Engineer: The target is a 2'-5' RNA ligase from Cytophagales.

Target sequence: MDQPTGMSRYFIAIIPPSPIEEEAMALKNHFKEKYNSKGSLNSAPHITLHMPFMWKEKNEEKLIGALKSFVTDQKMFPIALSGFGSFPPRVVFINVKPSEELNLLQSRLQKFCKSELNLFNAQYKDLPFHPHITIAFRDLKKDKFAVAWSEFREKTFEASFPVNRISLLKHDTRYWQPLYHFDF

Starting minibinder sequence: MSPTDKLLMFMRFFYWNYLPDLIEDLSEKTGYTEAEVSAAFVLIIEEIADADDNFTIERVLEPFREFGFSEEVLEMLRKEFKKAYKEFEKLIQ

Modelled complex:
């Protein structure tokens, strides 16, 4: 059900390709089944590049057009996933190995979105970026987290893939739906 | 605009305008790296964006406490959120 003001919530992310997407989704379902934490299932597995923001639905085509322009000069690059991390006492995630190209993509996107999406005059200050793929957060209880982290802290997960697109996700009042994929 | 939408706008404003000046101190007080502090804020903002329409500004510290920030850090954030919110309200009226 749409917002009363004609605004919707969006964010921008990298969604890993098959079979990595399905493997990460299976981990999210594992947390639902074993640890009673299903909040991460509201979205596809992803690396967030730009936090959630509000945008008028009537201007959605302008948002899509801007992001098409943003990716015009972007080259694909590889990234790797390696094992798991946590933000105790509630967040478990798949680690993303350091990547200069990923940091540059995120930084360039942030600057682009500030000029197009932010209604307030913000100073340009680079904030550090910690890429990760969340598999459990918001509804993971402390006691469940302790058990889950003991399972995951030395568990292996190894994958790599080319980053060749970014995605715009839109909240439909319950789930984040991929609205558009912007190929490089 | 719902109360949650307003809180989301405020948290984005805070992230860009206030967090850069606080992130080193927060890193020291939490033991997280600055990158981890930034990521924690983004995750909390994602939680707010996934909430129902009634998540009001008066509850802003709840997701930070649940995330595991100490009472010392929460008191620091309370002061900074109060200051930032006054500025934010002037800009959006």
């Amino acid at each position: 059900m749409d917002q009363p003001t004609g605004m919707s919530r969006y964010f921008i992310a990298i969604i890993p390709p098959s079979p990595i997407e399905e493997e990460a989704m299976a981990l999210k379902n594992h947390f639902k089944e074993k640890y009673n934490s299903k909040g991460s299932l509201n979205s596809a597995p992803h690396i967030t590049l730009h936090m959630p923001f509000m945008w008028k639905e009537k201007n959605e085509e302008k948002l899509i057009g801007a992001l098409k322009s943003f990716v015009t000069d972007q080259k694909m690059f590889p990234i790797a996933l390696s094992g798991f991390g946590s933000f105790p006492p509630r967040v478990v995630f798949i680690n993303v190995k350091p990547s200069e190209e990923l940091n540059l993509l995120q930084s360039r996107l942030q600057k682009f979105c500030k000029s197009e999406l932010n209604l307030f005059n913000a100073q340009y200050k680079d904030l550090p970026f910690h890429p990760h793929i969340t598999i459990a957060f918001r509804d993971l209880k402390k006691d469940k987290f302790a058990v889950a982290w003991s399972e995951f802290r030395e568990k292996t997960f190894e994958a790599s893939f080319p980053v060749n697109r970014i995605s715009l996700l839109k909240h439909d009042t319950r789930y984040w739906q991929p609205l558009y994929h912007f190929d490089f | 605009m719902s109360p949650t939408d307003k809180l989301l706008m405020f948290m984005r404003f805070f992230y860009w305008n206030y967090l850069p000046d606080l992130i080193e101190d927060l890193s020291e007080k939490t033991g997280y790296t600055e990158a981890e502090v930034s990521a924690a804020f983004v995750l909390i903002i994602e939680e707010i964006a996934d909430a129902d329409d009634n998540f009001t500004i008066e509850r802003v510290l709840e997701p930070f406490r649940e995330f595991g920030f100490s009472e010392e850090v929460l008191e620091m954030l309370r002061k900074e959120f109060k200051k930032a919110y006054k500025e934010f309200e002037k800009l959006i009226q």

Analyst: Every structure and binding call here comes from prediction, and none from measurement.

Engineer: What do W16F and E34D do to the interaction with the target?

Analyst: They tighten it in the prediction, and this design becomes the reference. In the binder's first helix, Trp16 lies against target Gln110, Lys114 and Leu127. The smaller Phe keeps Gln110 and trades the others for Tyr124, while binder Met9 gains target Met54. Position 34, in the second helix, only grazes target Pro128 as either acid. That suggests the new ring matters more, though neither change is isolated.

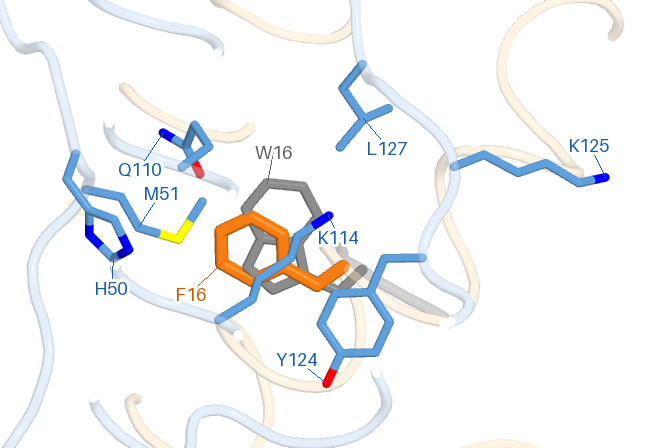
W16F near target Gln110, Lys114, Tyr124 and Leu127, with the old side chain gray, the new one orange and target residues blue. In every panel, a dashed line is a polar contact in that particular model; the description keeps to bonds found in a majority of the models.

Engineer: What verdict would you give F13W with L43V?

Analyst: Unfavourable; predicted binding goes down. Binder position 13 touches target Phe120 with either ring. In the second helix, Leu43 reaches target Phe87, Val91 and His132, whereas Val reaches only Phe87. The shorter side chain probably underfills this largely hydrophobic patch. Binder Met9 also loses target Met54.

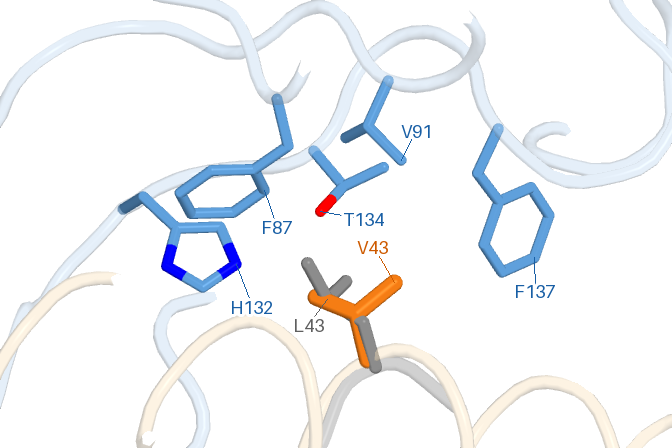
L43V with target Phe87, Val91 and His132.

Engineer: How do D21N and A51S look for binding?

Analyst: Promising: modelled binding improves, and both carry forward in the new reference. In the first helix, Asp21 gives up a salt bridge to target Lys125, and Asn instead rests against and hydrogen-bonds to Tyr124. Binder Asn17 gains a bond to the backbone of target Asn121, though Phe16 leaves Tyr124. Loop position 51 keeps its backbone bond to target Arg9. The new neutral hydrogen bonds may outweigh the lost charge pair.

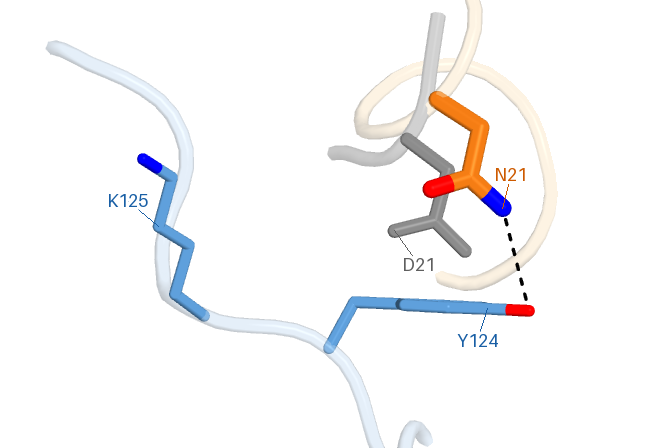
D21N with target Tyr124 and Lys125.

Engineer: Does binding get worse or better with E28K, A49G and S51A?

Analyst: Worse, the prediction says. Binder position 28 has no lasting target contact either way, and positions 49 and 51 keep their backbone bonds to target Arg9. But Ala49, late in the second helix, fits its methyl against target Pro52 and Trp176. Gly loses both contacts and tends to destabilize helices, so it is a plausible culprit. Binder Asn17's bond to target Asn121 also goes.

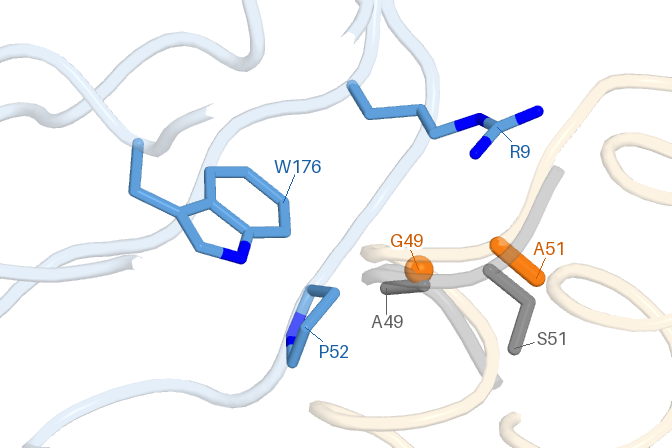
A49G and S51A with target Arg9, Pro52 and Trp176.

Engineer: Is A49G with P63I an upgrade?

Analyst: No, a predicted downgrade. Gly49 again loses target Pro52 and Trp176. In the third helix, Ile63 reaches target Arg90, which Pro63 does not, and binder Glu47 gains a salt bridge there, but several contacts elsewhere lapse. Two setbacks sharing Gly49 strengthen the case that its missing methyl matters.

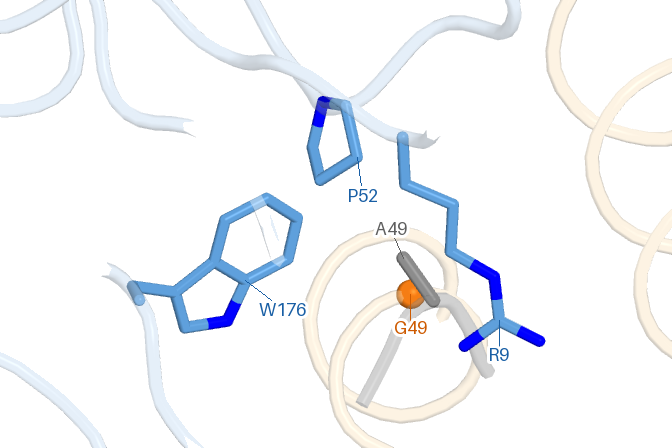
A49G with target Arg9, Pro52 and Trp176.

Engineer: How do N21Y and A49Y affect the interaction?

Analyst: They loosen it greatly in the model. Tyr21 loses Asn's hydrogen bond to target Tyr124 and merely brushes Lys125. Tyr49 lies against target Arg138, abandoning Pro52, Trp176 and the backbone bond to Arg9. Binder Asp50 also loses its bond to target Asn42. I infer that Ala's niche is too small for a ring, although position 21 may share the blame.

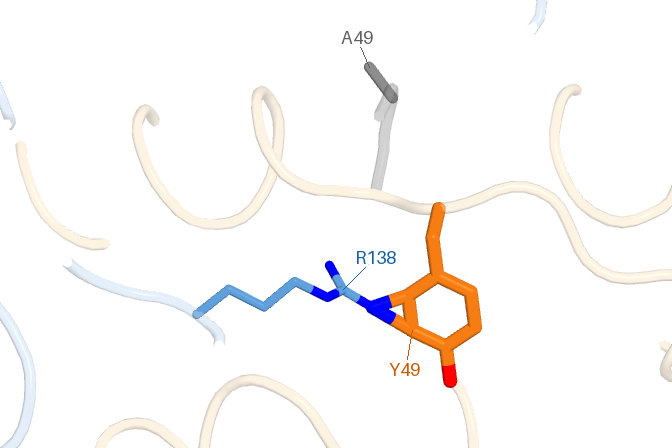
A49Y with target Arg138, the old binder laid onto the new pose.

Engineer: What is your verdict on L19K, E36N and D53E?

Analyst: Very unfavourable; computed binding falls sharply. Leu19, in the first helix, makes a hydrophobic contact with target Leu127, while the charged Lys hardly touches even Tyr124. In the loop, Asp53's salt bridge to target Arg9 disappears with Glu, despite the same charge. Binder position 36 keeps touching target Phe87, so the other two changes look likelier causes.

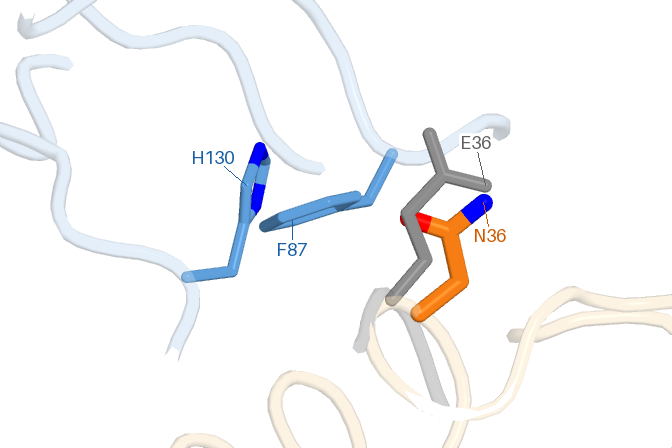
E36N with target Phe87 and His130.

Engineer: How does L7F with D52N look?

Analyst: Unremarkable, with predicted binding about unchanged, so the reference stays. Binder position 7 makes no sustained target contact either way. In the loop, Asp52 just skims target Arg9, while Asn hydrogen-bonds to the backbone of Thr173. Binder Asp50 swaps its bond to target His171 for one to Trp176, and some contacts in the first helix lapse, so gains and losses may cancel.

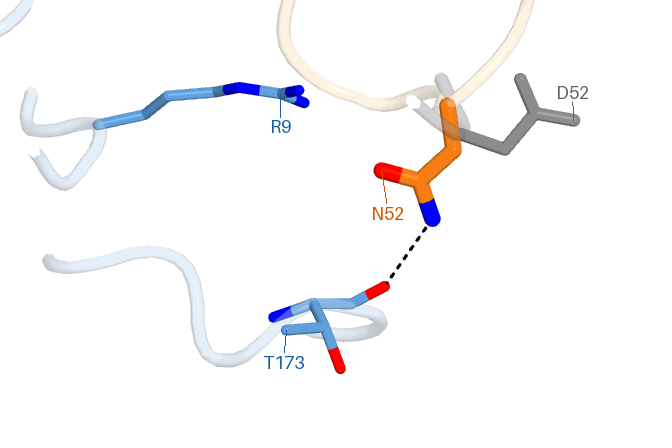
D52N with target Arg9 and Thr173.

Engineer: Is binding better or worse with L8D, D34W and D53E?

Analyst: Far worse, most likely, and the prediction cannot place the binder reliably, so the new contacts are unknown. In the reference, Leu8 in the first helix nestles against target Arg9, Pro52 and Met54, a partly greasy site that could reject Asp. But Asp53's bridge to Arg9 is also at stake, and Trp34 adds bulk near target Pro128. Any of them could contribute.

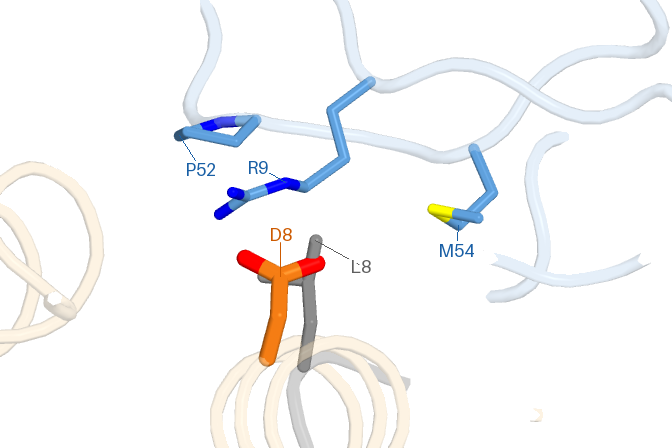
L8D with target Arg9, Pro52 and Met54.

Engineer: Are E36D and E46D an upgrade?

Analyst: No, a large downgrade in the prediction. Both shorten an acid in the second helix. Asp36 keeps target Phe87 and adds a hydrogen bond to His130. Asp46 keeps target Pro52 but loses Glu's hydrogen bond to Thr48, presumably because it is one carbon too short. Binder Thr4, Leu8 and Ala39 each lose a contact too.

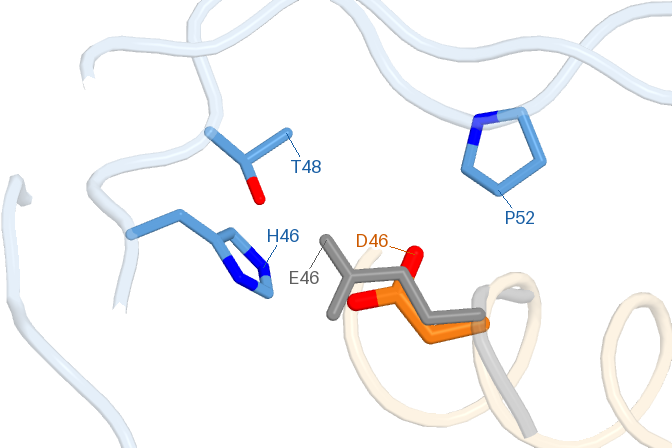
E46D with target His46, Thr48 and Pro52.

Engineer: What happens to the interaction with E46D and E66N?

Analyst: It is predicted to loosen a great deal. Position 66, in the third helix, keeps its backbone-mediated bond to target Arg90, whereas Asp46 again misses Thr48. The same large drop with a different companion change points toward Glu46's reach as important.

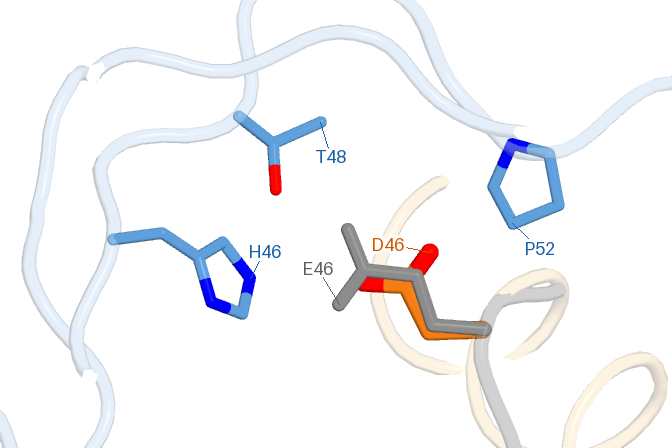
E46D beside target His46, Thr48 and Pro52.

Engineer: What verdict do Y15M and E46I get?

Analyst: Strongly unfavourable; modelled binding drops steeply. In the first helix, Met15 retains Tyr's contacts with target Met51 and Leu127. Ile46 touches target Pro52 and Phe137 but cannot hydrogen-bond to Thr48. As with Asp46, losing that bond accompanies a large fall, and extra hydrophobic contact apparently cannot replace it. Losing Tyr15's ring may also cost something.

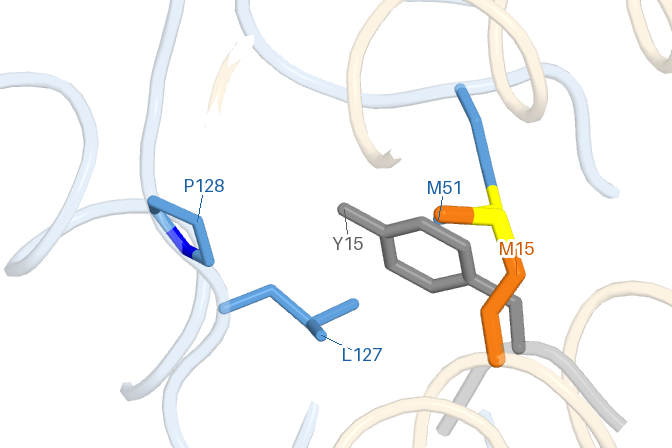
Y15M with target Met51, Leu127 and Pro128.

Engineer: How do A40M, D52N and P63I look together?

Analyst: Promising: predicted binding improves, making this the reference. In the second helix, Met40 reaches target Phe87, which Ala does not. Asn52 bonds to the backbone of target Thr173, and Ile63 leans against Arg90. Binder Glu47 gains a salt bridge to Arg90, and Arg12 a bond to the backbone of target Met51. Asn52 and Ile63 appear earlier without a gain, so Met40 or the combination may be responsible.

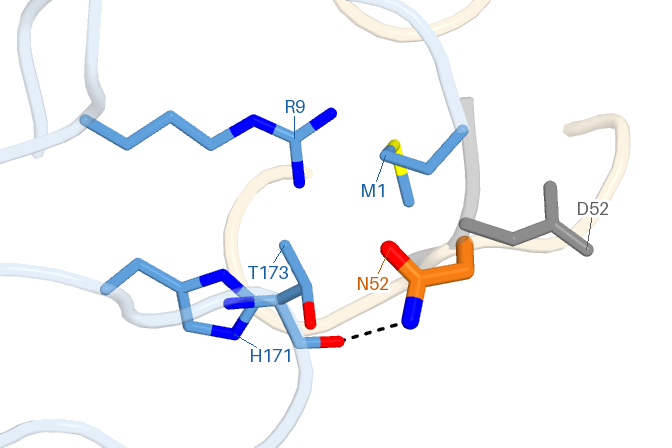
D52N with target Arg9, His171 and Thr173.

Engineer: Do L8F and E66P make binding worse or better?

Analyst: Worse, by the prediction. Phe8 keeps target Met54 and trades Arg9 for Pro52 and Phe53, but binder Arg12 loses hydrogen bonds to target His50 and Met51, perhaps nudged by the ring. Pro66 touches target Pro89 and forfeits the salt bridge Glu66 now makes with Arg90. Proline may also strain the third helix.

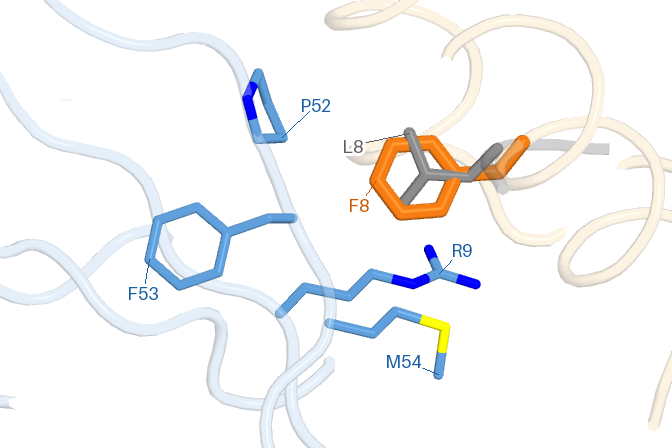
L8F with target Arg9, Pro52, Phe53 and Met54.

Engineer: Is L19N with A35L an upgrade?

Analyst: No, it is computed to be a downgrade. In the second helix, Leu35 touches the same target Pro128 and His130 as Ala. Polar Asn19 loses target Leu127, as do binder Pro20 and Ile23, although Phe16 picks it up. Together with the Lys19 design, this suggests position 19 needs a hydrophobic side chain.

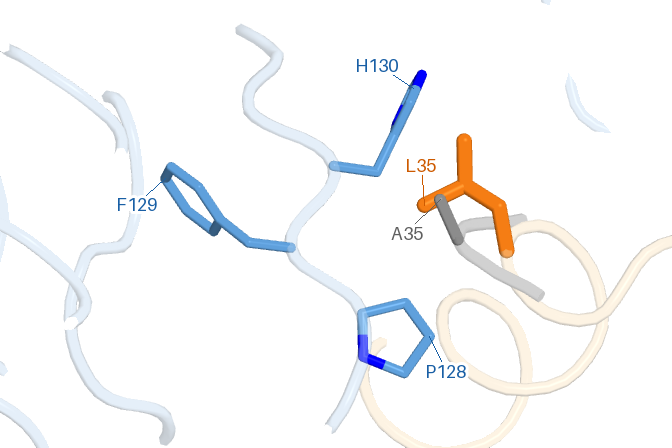
A35L with target Pro128, Phe129 and His130.

Engineer: What do F16W and N21F do to the interaction?

Analyst: They loosen it, according to the model. Phe16 now sits among target Met51, Gln110 and Phe120, and Trp keeps only Gln110 while adding Ala122. Phe21 loses Asn's contact with target Tyr124, and binder Arg12 loses its bonds to target His50 and Met51. This fits the earlier preference for Phe16 and Asn21, without separating their effects.

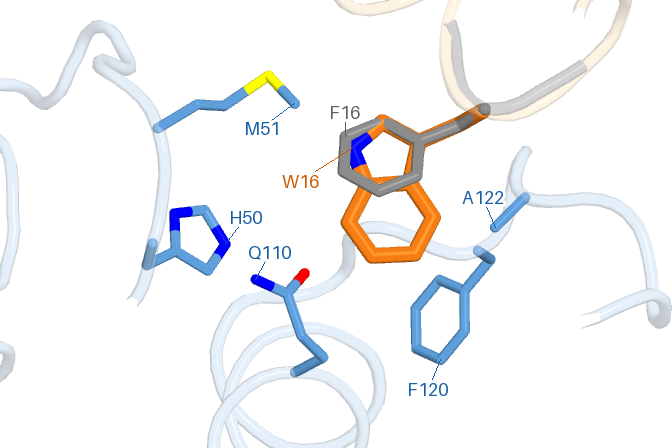
F16W with target Met51, Gln110, Phe120 and Ala122.

Engineer: Your verdict on R12Y, I45P and I63V?

Analyst: Unfavourable; expected binding declines. Arg12, in the first helix, hydrogen-bonds to target His50 and the backbones of Met51, Pro52 and Leu119. Tyr touches a broad patch and bonds to target Tyr124, but gives up that network. Pro45 keeps target Met51 and adds Pro52, yet may distort the second helix, where binder Asp50 loses its bridge to target Arg138. The shorter Val63 no longer reaches target Arg90. Broader contact does not seem to repay these losses.

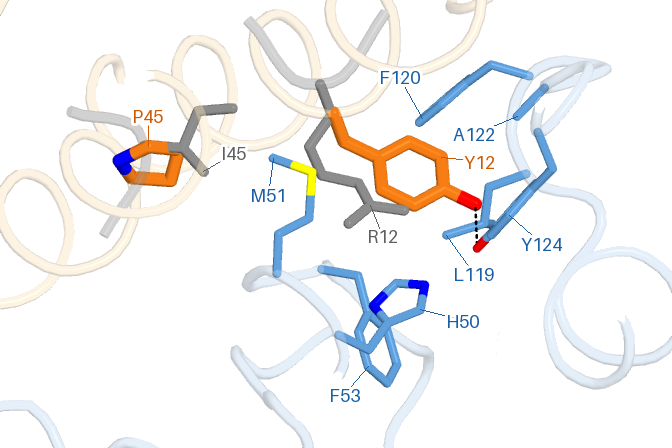
R12Y and I45P with target His50, Met51, Phe53, Leu119, Phe120 and Tyr124.

Engineer: How do N52D and I63E look for binding?

Analyst: Poor; predicted binding deteriorates. Asp52 loses the bond to target Thr173's backbone, perhaps because it lacks Asn's donor group. Glu63 replaces Ile's nonpolar contact with a salt bridge to target Arg90, which already has binder Glu47 and Glu66 as partners and may gain little from another. Binder Arg12 also loses much of its network, which the local contacts do not explain.

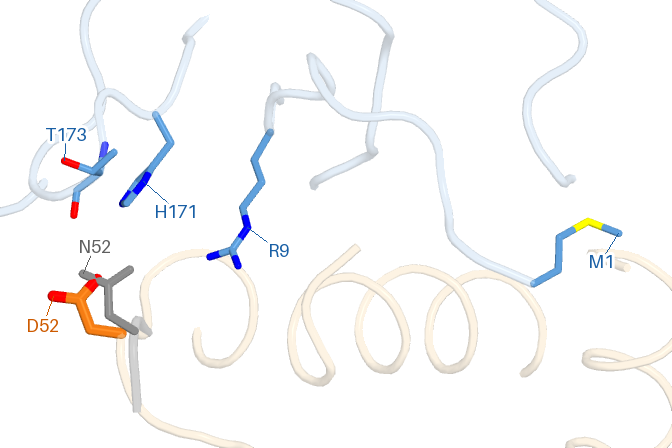
N52D with target Arg9, His171 and Thr173.

Engineer: Which design is best overall?

Analyst: The one carrying W16F, D21N, E34D, A40M, A51S, D52N and P63I. It is predicted to bind far better than the start, with a confidently modelled interface.

Its sequence: MSPTDKLLMFMRFFYFNYLPNLIEDLSEKTGYTDAEVSAMFVLIIEEIADSNDNFTIERVLEIFREFGFSEEVLEMLRKEFKKAYKEFEKLIQ

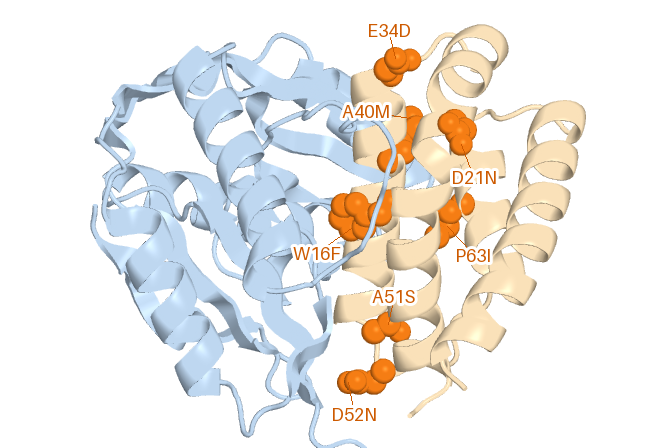
The whole final complex, with the target pale blue, the binder pale orange and side chains that differ from the start as orange spheres.

Engineer: What does this target want from a binder?

Analyst: The predictions favor polar side chains of the right reach, though every design combines changes, so individual credit is inferred. The strongest case is binder Glu46 bonding to target Thr48. Arg12 should keep its network around target His50 and Met51, and Asp50 its bridge to Arg138. Asn suits position 21 beside target Tyr124, and possibly 52 beside Thr173, while Asp looks preferable to Glu at 53.

They also favor fitted hydrophobic groups: binder Leu8 against target Met54, Phe16 by Gln110 and Phe120, Leu19 on Leu127, Met40 and Leu43 at Phe87, a small Ala49 between Pro52 and Trp176, and Ile63 along Arg90, with Glu47 and Glu66 supplying the opposite charge.

They argue against shortening 43 or 46, removing the acid at 46, Gly or Tyr at 49, polar residues at 8 or 19, aromatic rings at 21, and new prolines in the contacting helices.